# Reading a nanobody interface, change by change

The target is Polymerase nucleotidyl transferase domain-containing protein.

Target sequence: MIKPKKIKVIIKRISEKIQREYRPQKIILFGSYAWGKPGRYSDIDLFIIKKTKARHIDRSIEIRKILTKENGMVGLDPIVYTPDETDHRLRIGDDFIRKIMAKGMVLYG

Starting nanobody, numbered sequentially rather than by an antibody scheme: QVQLQESGGGLVQAGGSLRLSCAASGSTSNIDLMGWYRQAPGKQREFVAISTRNILYPAGSVKGRFTISRDNAKNTVYLQMNSLEPEDTAVYYCNVGDGDENYWGQGTQVTVSA

Predicted structure:
């Protein structure tokens, strides 16, 4: 089990590397490490807003490649939307995106 | 269970400013998200801005001109609208979420004259 102090360091390191190498507009932590009770096998869930023309799956792959060693044996689950996709999801009332905005923790932006 | 009271709309000339308010009352202890949408005649409802305790997120179309803010003690969300354009003419709706339900205000008319 990763101690609370150590996971905060890992999350900070991950956020800083994404900022440097991917240069997104916003990074939001969600899921168990933001609003739940993280367990031994909890993933780090990140919602990232980045202007890009890449397909959804290619965005996730890029983030995982950037973070090959930074997650410290903790699973990583990145979701990347463009600003326009985020605006659209909020327009249609997407409950998942609304929850991330409501209860997520802003790491950058 | 949640009642919304919107105020602050009206008629303003282009370049002017308005401040909208939306106060929530009733069962408000679980409110996570407060925000604004708008709908112009003949158009789909458009996202304007949302506020949580951690996030202020204006839509791209209004970023830099509109500012959302929140007074948690009063359960009130505000929308400061600056540099208004005729294209901002719409009915503005307050929207409040408590995790399970979404509540909508009745709307307040904003009209921006050239």
């Amino acid at each position: 089990m990763i101690k609370p102090k150590k996971i905060k360091v890992i999350i900070k390191r991950i956020s800083e590397k994404i900022q440097r190498e991917y240069r997104p507009q916003k990074i939001i932590l969600f899921g168990s490490y933001a609003w739940g009770k993280p367990g031994r096998y909890s993933d780090i869930d990140l919602f990232i807003i980045k202007k890009t023309k890449a397909r959804h799956i290619d965005r996730s792959i890029e983030i995982r490649k950037i973070l090959t060693k930074e997650n410290g044996m903790v699973g990583l689950d990145p979701i990347v939307y463009t600003p326009d996709e985020t605006d659209h999801r909020l327009r249609i009332g997407d409950d998942f995106i609304r929850k991330i905005m409501a209860k997520g923790m802003v790491l950058y932006g | 269970q949640v009642q919304l009271q919107e105020s602050g709309g009206g008629l303003v000339q282009a370049g002017g400013s308005l401040r909208l308010s939306c106060a929530a009352s009733g069962s408000t202890s679980n409110i996570d998200l407060m925000g604004w949408y708008r709908q112009a005649p003949g158009k789909q409802r458009e996202f304007v801005a949302i506020s949580t305790r951690n996030i202020l997120y204006p839509a791209g179309s209004v970023k830099g001109r509109f500012t959302i803010s929140r007074d948690n003690a009063k359960n009130t969300v505000y929308l400061q609208m600056n540099s208004l354009e005729p294209e901002d003419t719409a009915v503005y709706y307050c929207n409040v979420g408590d995790g399970d339900e979404n509540y909508w205000g009745q709307g307040t008319q904003v009209t921006v004259s050239a």

All structures and binding outcomes here come from computation, not from measurement.

## Around target R98 and M101

What does N95Y do to the starting design, the first parent? The binder's N95, in CDR3, forms a hydrogen bond with R98 on a target helix.

Result: Predicted affinity falls, and the parent stays. The variant cannot be placed reliably, so its contacts are unknown. Tyrosine may be too long to reproduce asparagine's bond.

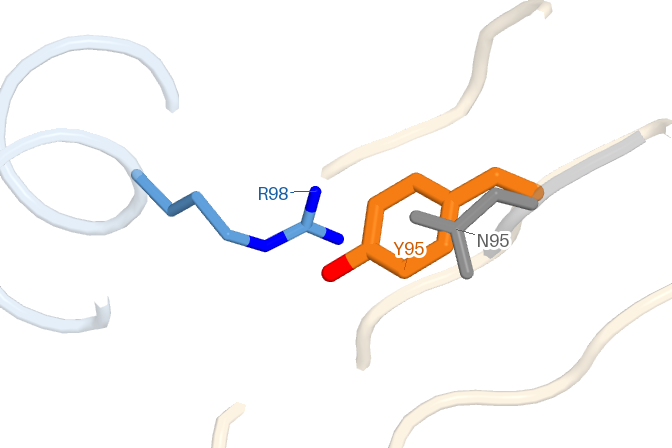
N95Y laid onto the parent's pose near target R98, with the old side chain gray, the new one orange and target residues blue. Throughout, dashed lines are the polar contacts of just the one model drawn; the text goes by what most predictions agree on, which may be fewer bonds.

How does D32F + T52I fare? In CDR1, D32 forms a salt bridge with target K103. In CDR2, T52 rests against target M101 and A102 and hydrogen-bonds to the M101 backbone.

Result: The variant is predicted to bind more weakly and is dropped. Its position is uncertain. Both changes remove polar groups that had partners, and either could be responsible.

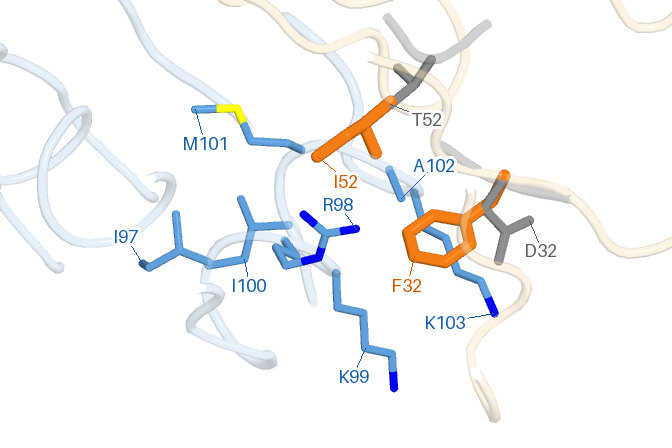
D32F + T52I on the parent's pose, with target residues I97 through K103.

What about I50M + T52V, both in CDR2? I50 lies against target L90 and M101, while T52 touches A102 and bonds to the backbone of M101.

Result: This pair comes out behind the parent in the prediction, with no dependable binding mode. Valine has threonine's shape without its hydroxyl, which may matter, but the more flexible methionine could also be costly.

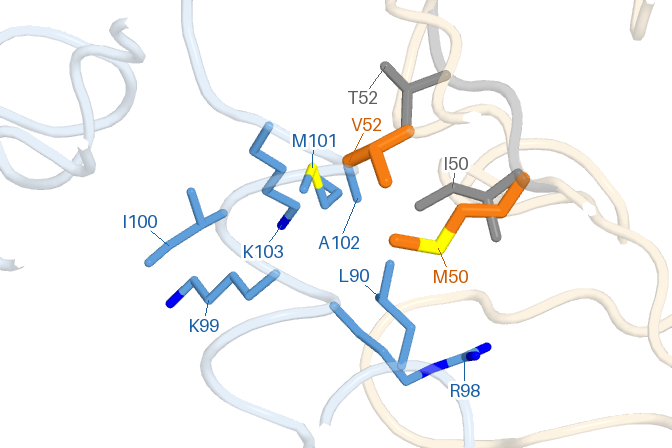
I50M + T52V overlaid on the parent's pose, near target L90, M101 and A102.

What follows from I55E? This CDR2 isoleucine nestles among target I28, M101 and V106.

Result: The change is expected to reduce affinity and is not kept. No clear pose emerges. Those target side chains are hydrophobic and probably offer a charged glutamate nothing to replace the water it would shed.

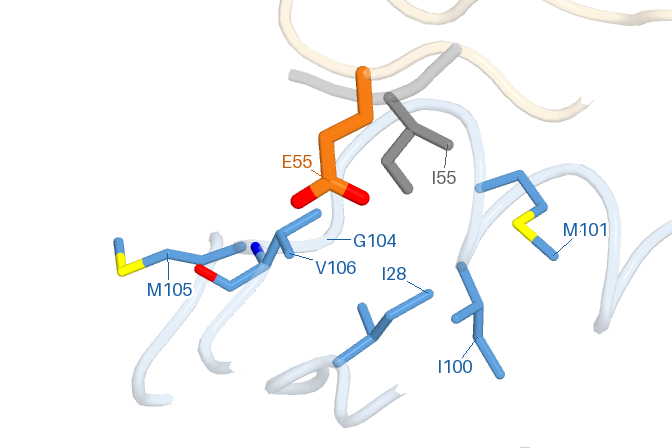
I55E placed on the parent's pose beside target I28, M101 and V106.

How does the interface respond to L33Q? In CDR1, L33 leans on target R98 and A102.

Result: The modelled interaction gets weaker, so L33 stays. The new contacts are unresolved, but a polar amide may be a poorer match for alanine's methyl group and the hydrocarbon stem of arginine.

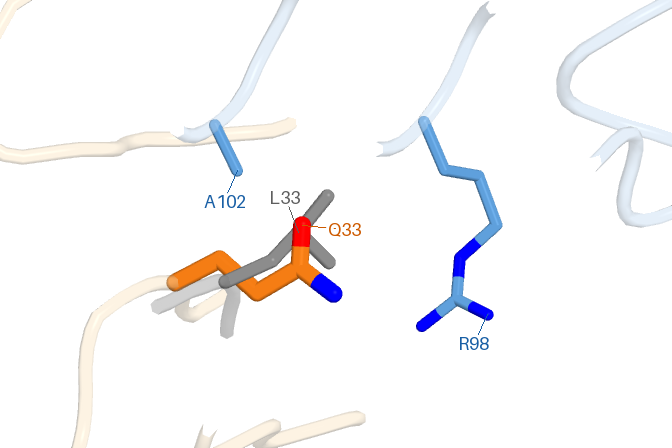
L33Q with target R98 and A102.

What happens with T52W alone? The binder's threonine sits against target M101 and A102, close enough to bond to the main chain.

Result: Predicted affinity drops below the parent's, and the variant has no trustworthy placement. An indole ring probably needs more room than this spot offers, and it cannot bond with the geometry of a hydroxyl.

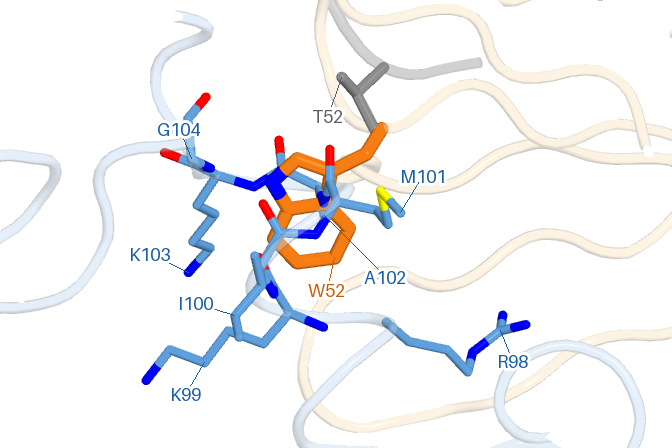
T52W superimposed on the parent's pose, with target residues R98 through G104.

Which way does N54L move the prediction? N54, in CDR2, hydrogen-bonds to the backbone of G104 in a target loop.

Result: Weaker binding is predicted, and the starting design remains the parent. The geometry is uncertain, though leucine's inability to form side-chain hydrogen bonds is a plausible cause.

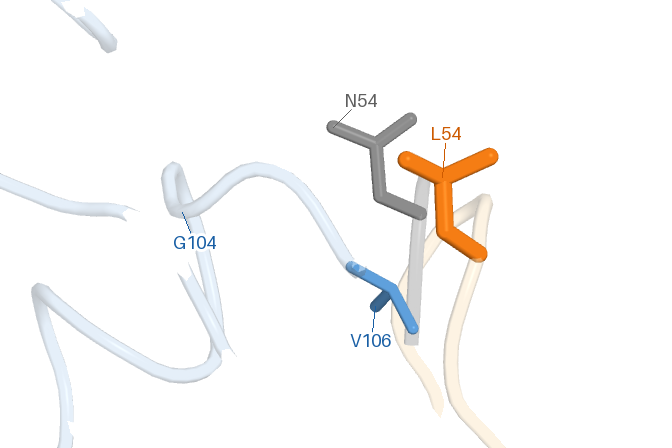
N54L next to target G104 and V106.

## The patch at target V106 and the nearby helix

What is the effect of I55L + N102S? The binder's I55 touches target I28, M101 and V106, and its N102, in CDR3, hydrogen-bonds to target R98.

Result: The variant is predicted to bind more tightly and becomes the parent, carrying both changes forward. L55 meets M101 and V106 but no longer I28, and S102 only grazes R98. These sparser contacts do not explain the gain, and neither change can be credited alone.

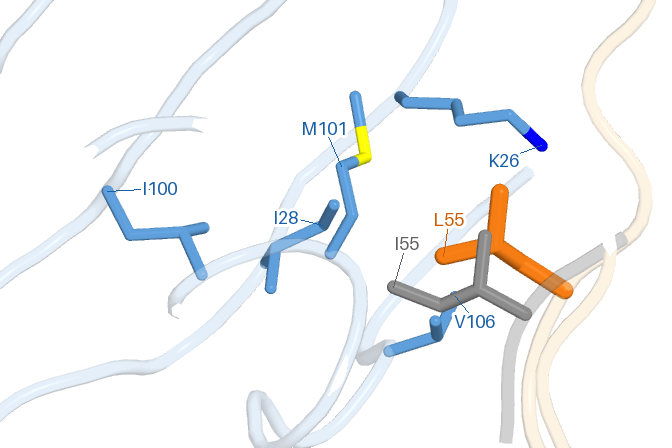
I55L among target K26, I28, M101 and V106.

How does L33K + L55I compare with this parent? L33 contacts target R98 and A102, while L55, which reverts to its starting identity, contacts target M101 and V106.

Result: Predicted affinity falls sharply, and the pair is discarded. No reliable complex is obtained. Lysine may be repelled by R98, but the reversion could contribute too.

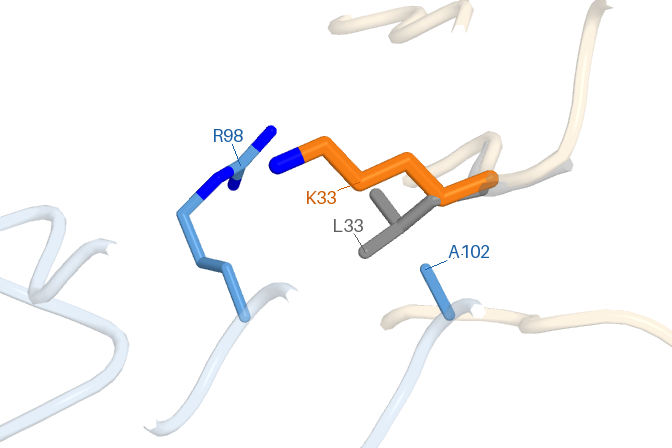
L33K on the parent's pose, beside target R98 and A102.

What does L55Y do? It puts an aromatic ring where the binder's leucine meets target M101 and V106.

Result: The variant comes out behind in the prediction, and L55 stays. Where tyrosine would sit is unclear; its flat, rigid ring may follow this surface less well than a branched aliphatic chain.

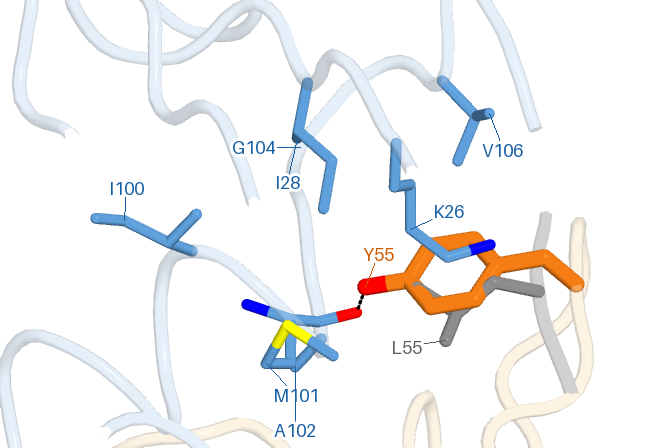
L55Y with target K26, I28, M101 and V106 among its neighbours.

And L55W? The same leucine, lying on target M101 and V106, gives way to the largest side chain.

Result: Tryptophan is expected to reduce affinity and is not retained. Its contacts cannot be read with confidence, but the outcome suggests that shape matters here as well as hydrophobicity.

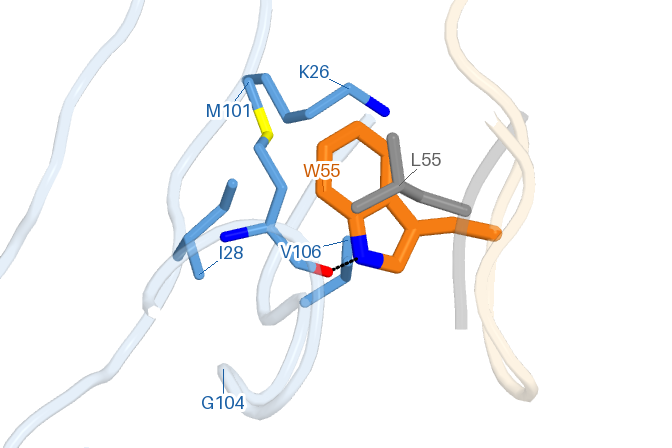
L55W near target I28, M101 and V106.

## CDR2 and CDR3 along the target helices

What comes of N95K + S102V, both in CDR3? N95 hydrogen-bonds to target R98, which S102 only brushes.

Result: The modelled interaction gets much weaker than the parent's, with no settled pose. Replacing arginine's bonding partner with another positive charge is a likely problem, although valine's share cannot be separated.

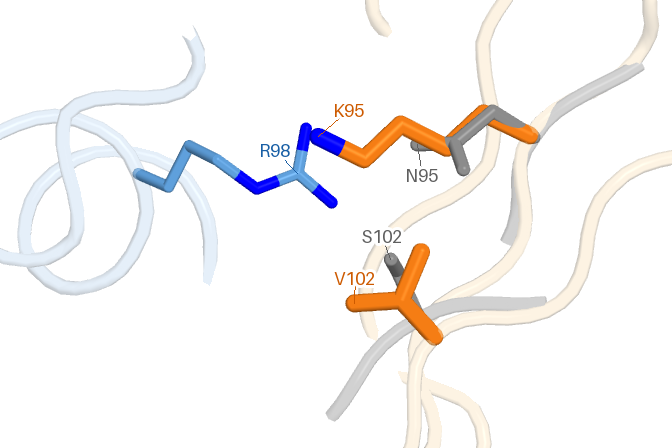
N95K + S102V laid onto the parent's pose around target R98.

How does T52V + N54S turn out? In the current parent, these CDR2 residues rest on target A102 and V106, respectively.

Result: Far weaker binding is predicted, and neither change is kept. The variant's placement is doubtful. Every variant that replaces T52 loses ground, hinting that its small polar side chain matters. However, this parent's contacts at that position show no hydrogen bond, so they do not explain the size of the loss.

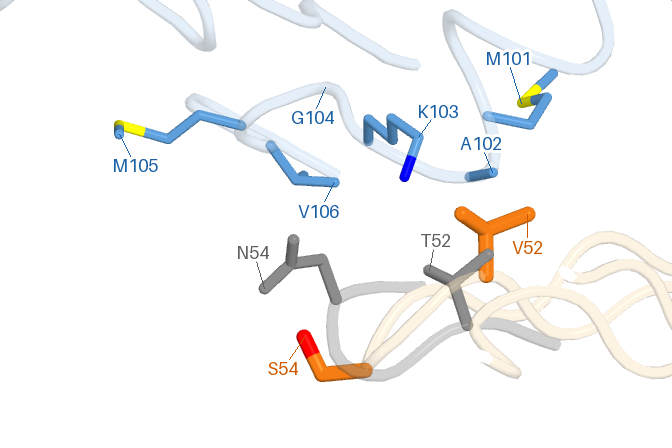
T52V + N54S on the parent's pose, with target residues M101 through V106.

What might D100W do? This CDR3 aspartate makes only glancing contact with target K99.

Result: Predicted affinity falls steeply, leaving the parent in place. No convincing pose is found. The negative charge may complement this basic stretch of the target at a distance, or aspartate may help shape the loop.

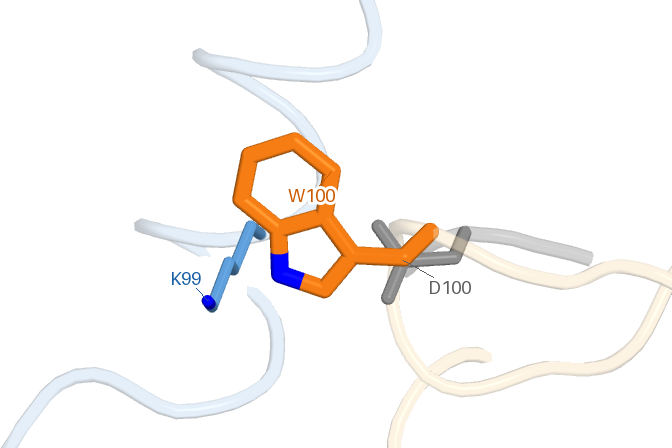
D100W beside target K99.

What about A59H + G99Y? A59, in CDR2, just reaches target D87, and G99, in CDR3, skims target D95, R98, K99 and A102.

Result: The variant comes out far behind in the prediction and is set aside, its contacts undetermined. Either larger residue might crowd the target, and losing glycine might restrict CDR3. Light contact need not mean spare room.

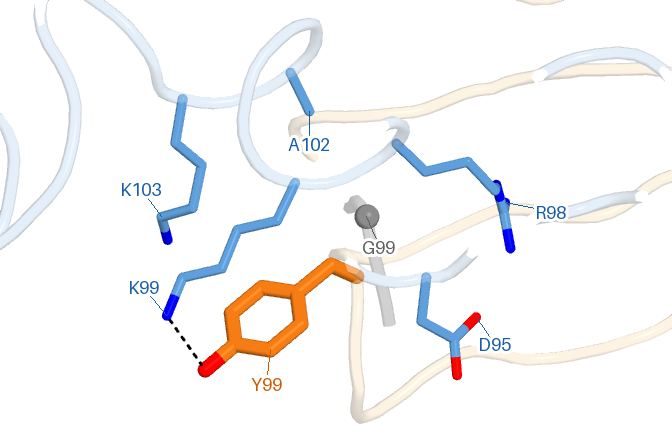
G99Y facing target D95, R98, K99 and A102.

What happens with G97Y? This CDR3 glycine has no consistent contact with the target.

Result: The change is expected to enhance affinity and joins I55L + N102S in the parent. Y97 hydrogen-bonds to target D95 and lies against R98. Tyrosine plausibly suits this site because its hydroxyl can serve a carboxylate while its ring meets arginine.

Other contacts shift as well. Binder Y57 gains contact with target M101, and binder S102 now bonds to R98. Meanwhile, the binder's L33 leaves target A102, its N54 leaves target V106, and its framework Y37 loses a hydrogen bond to R98.

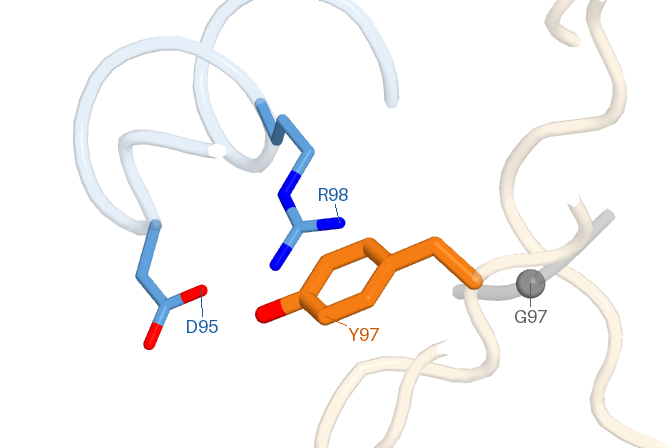
G97Y with target D95 and R98.

## Nonpolar surfaces at target M101, A102 and V106

How does L55F fare in this parent? L55 still sits against target M101 and V106.

Result: The modelled interaction gets weaker, and leucine is retained. F55 keeps those contacts and also reaches target K26 and I28. Binder L33 regains target A102 and binder N95 bonds to target R98, but binder T52 loses its bond to the M101 backbone and binder Y57 loses K26. The ring may disturb its CDR2 neighbours, which would also fit the tyrosine and tryptophan outcomes.

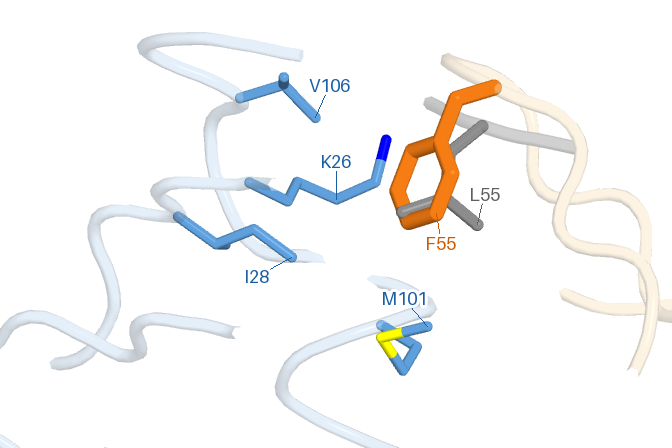
L55F among target K26, I28, M101 and V106.

What does L33I do? In the parent, this CDR1 leucine rests on target R98.

Result: Predicted affinity rises greatly, and the variant becomes the parent. I33 touches both R98 and A102 of the target. Branching nearer the backbone may fit this helix better while keeping the contact nonpolar. The A102 contact alone is an incomplete explanation, since leucine also makes it in several other designs.

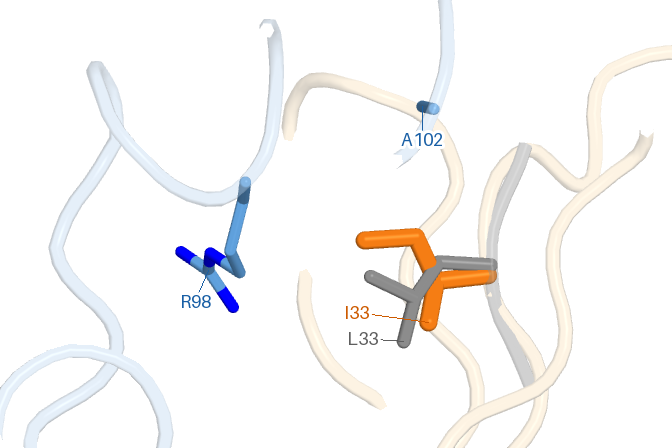
L33I against target R98 and A102.

What follows from L55A? It shortens to a methyl group the binder side chain that meets target M101 and V106.

Result: The variant is predicted to bind far more weakly and is not kept. It has no well-defined pose, but alanine is probably too short to cover the hydrophobic patch.

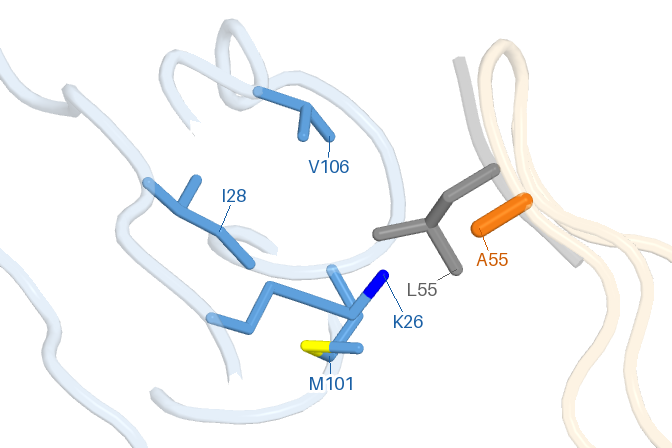
L55A with target K26, I28, M101 and V106.

## The whole interface

The best design carries L33I + I55L + G97Y + N102S. It comes out far ahead of the start in the prediction, with a confidently modelled interface.

Final sequence: QVQLQESGGGLVQAGGSLRLSCAASGSTSNIDIMGWYRQAPGKQREFVAISTRNLLYPAGSVKGRFTISRDNAKNTVYLQMNSLEPEDTAVYYCNVYDGDESYWGQGTQVTVSA

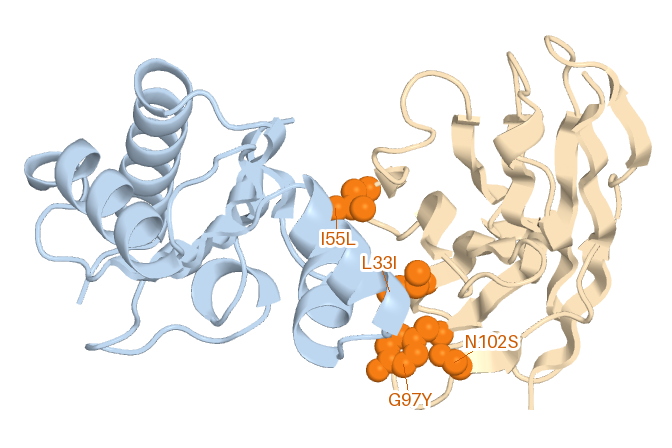
The final complex, with the target pale blue, the binder pale orange and the side chains that differ from the start as orange spheres.

Along the target helix bearing D95, R98 and A102, the predictions favor isoleucine at binder position 33 and tyrosine at 97, combining nonpolar contact with a hydrogen bond to D95. Binder S102 adds a bond to R98, although its own contribution is not isolated. Over target M101 and V106, they favor a medium-sized aliphatic residue at 55, where leucine outperforms alanine and the aromatic rings tried.

The predictions also favor keeping the binder's small, polar T52 and N54, which bond to the target backbone at M101, A102 and G104. Binder Y37, Q44, F47, I50, Y57 and G60 carry the rest of the interface, around target D87, L90 and R91; of these only I50 is varied, and only in a pair.

To follow the predictions, avoid positive charge near target R98, polar or charged replacements at binder positions 33 and 55, and bulky rings at 52, 95 or 100.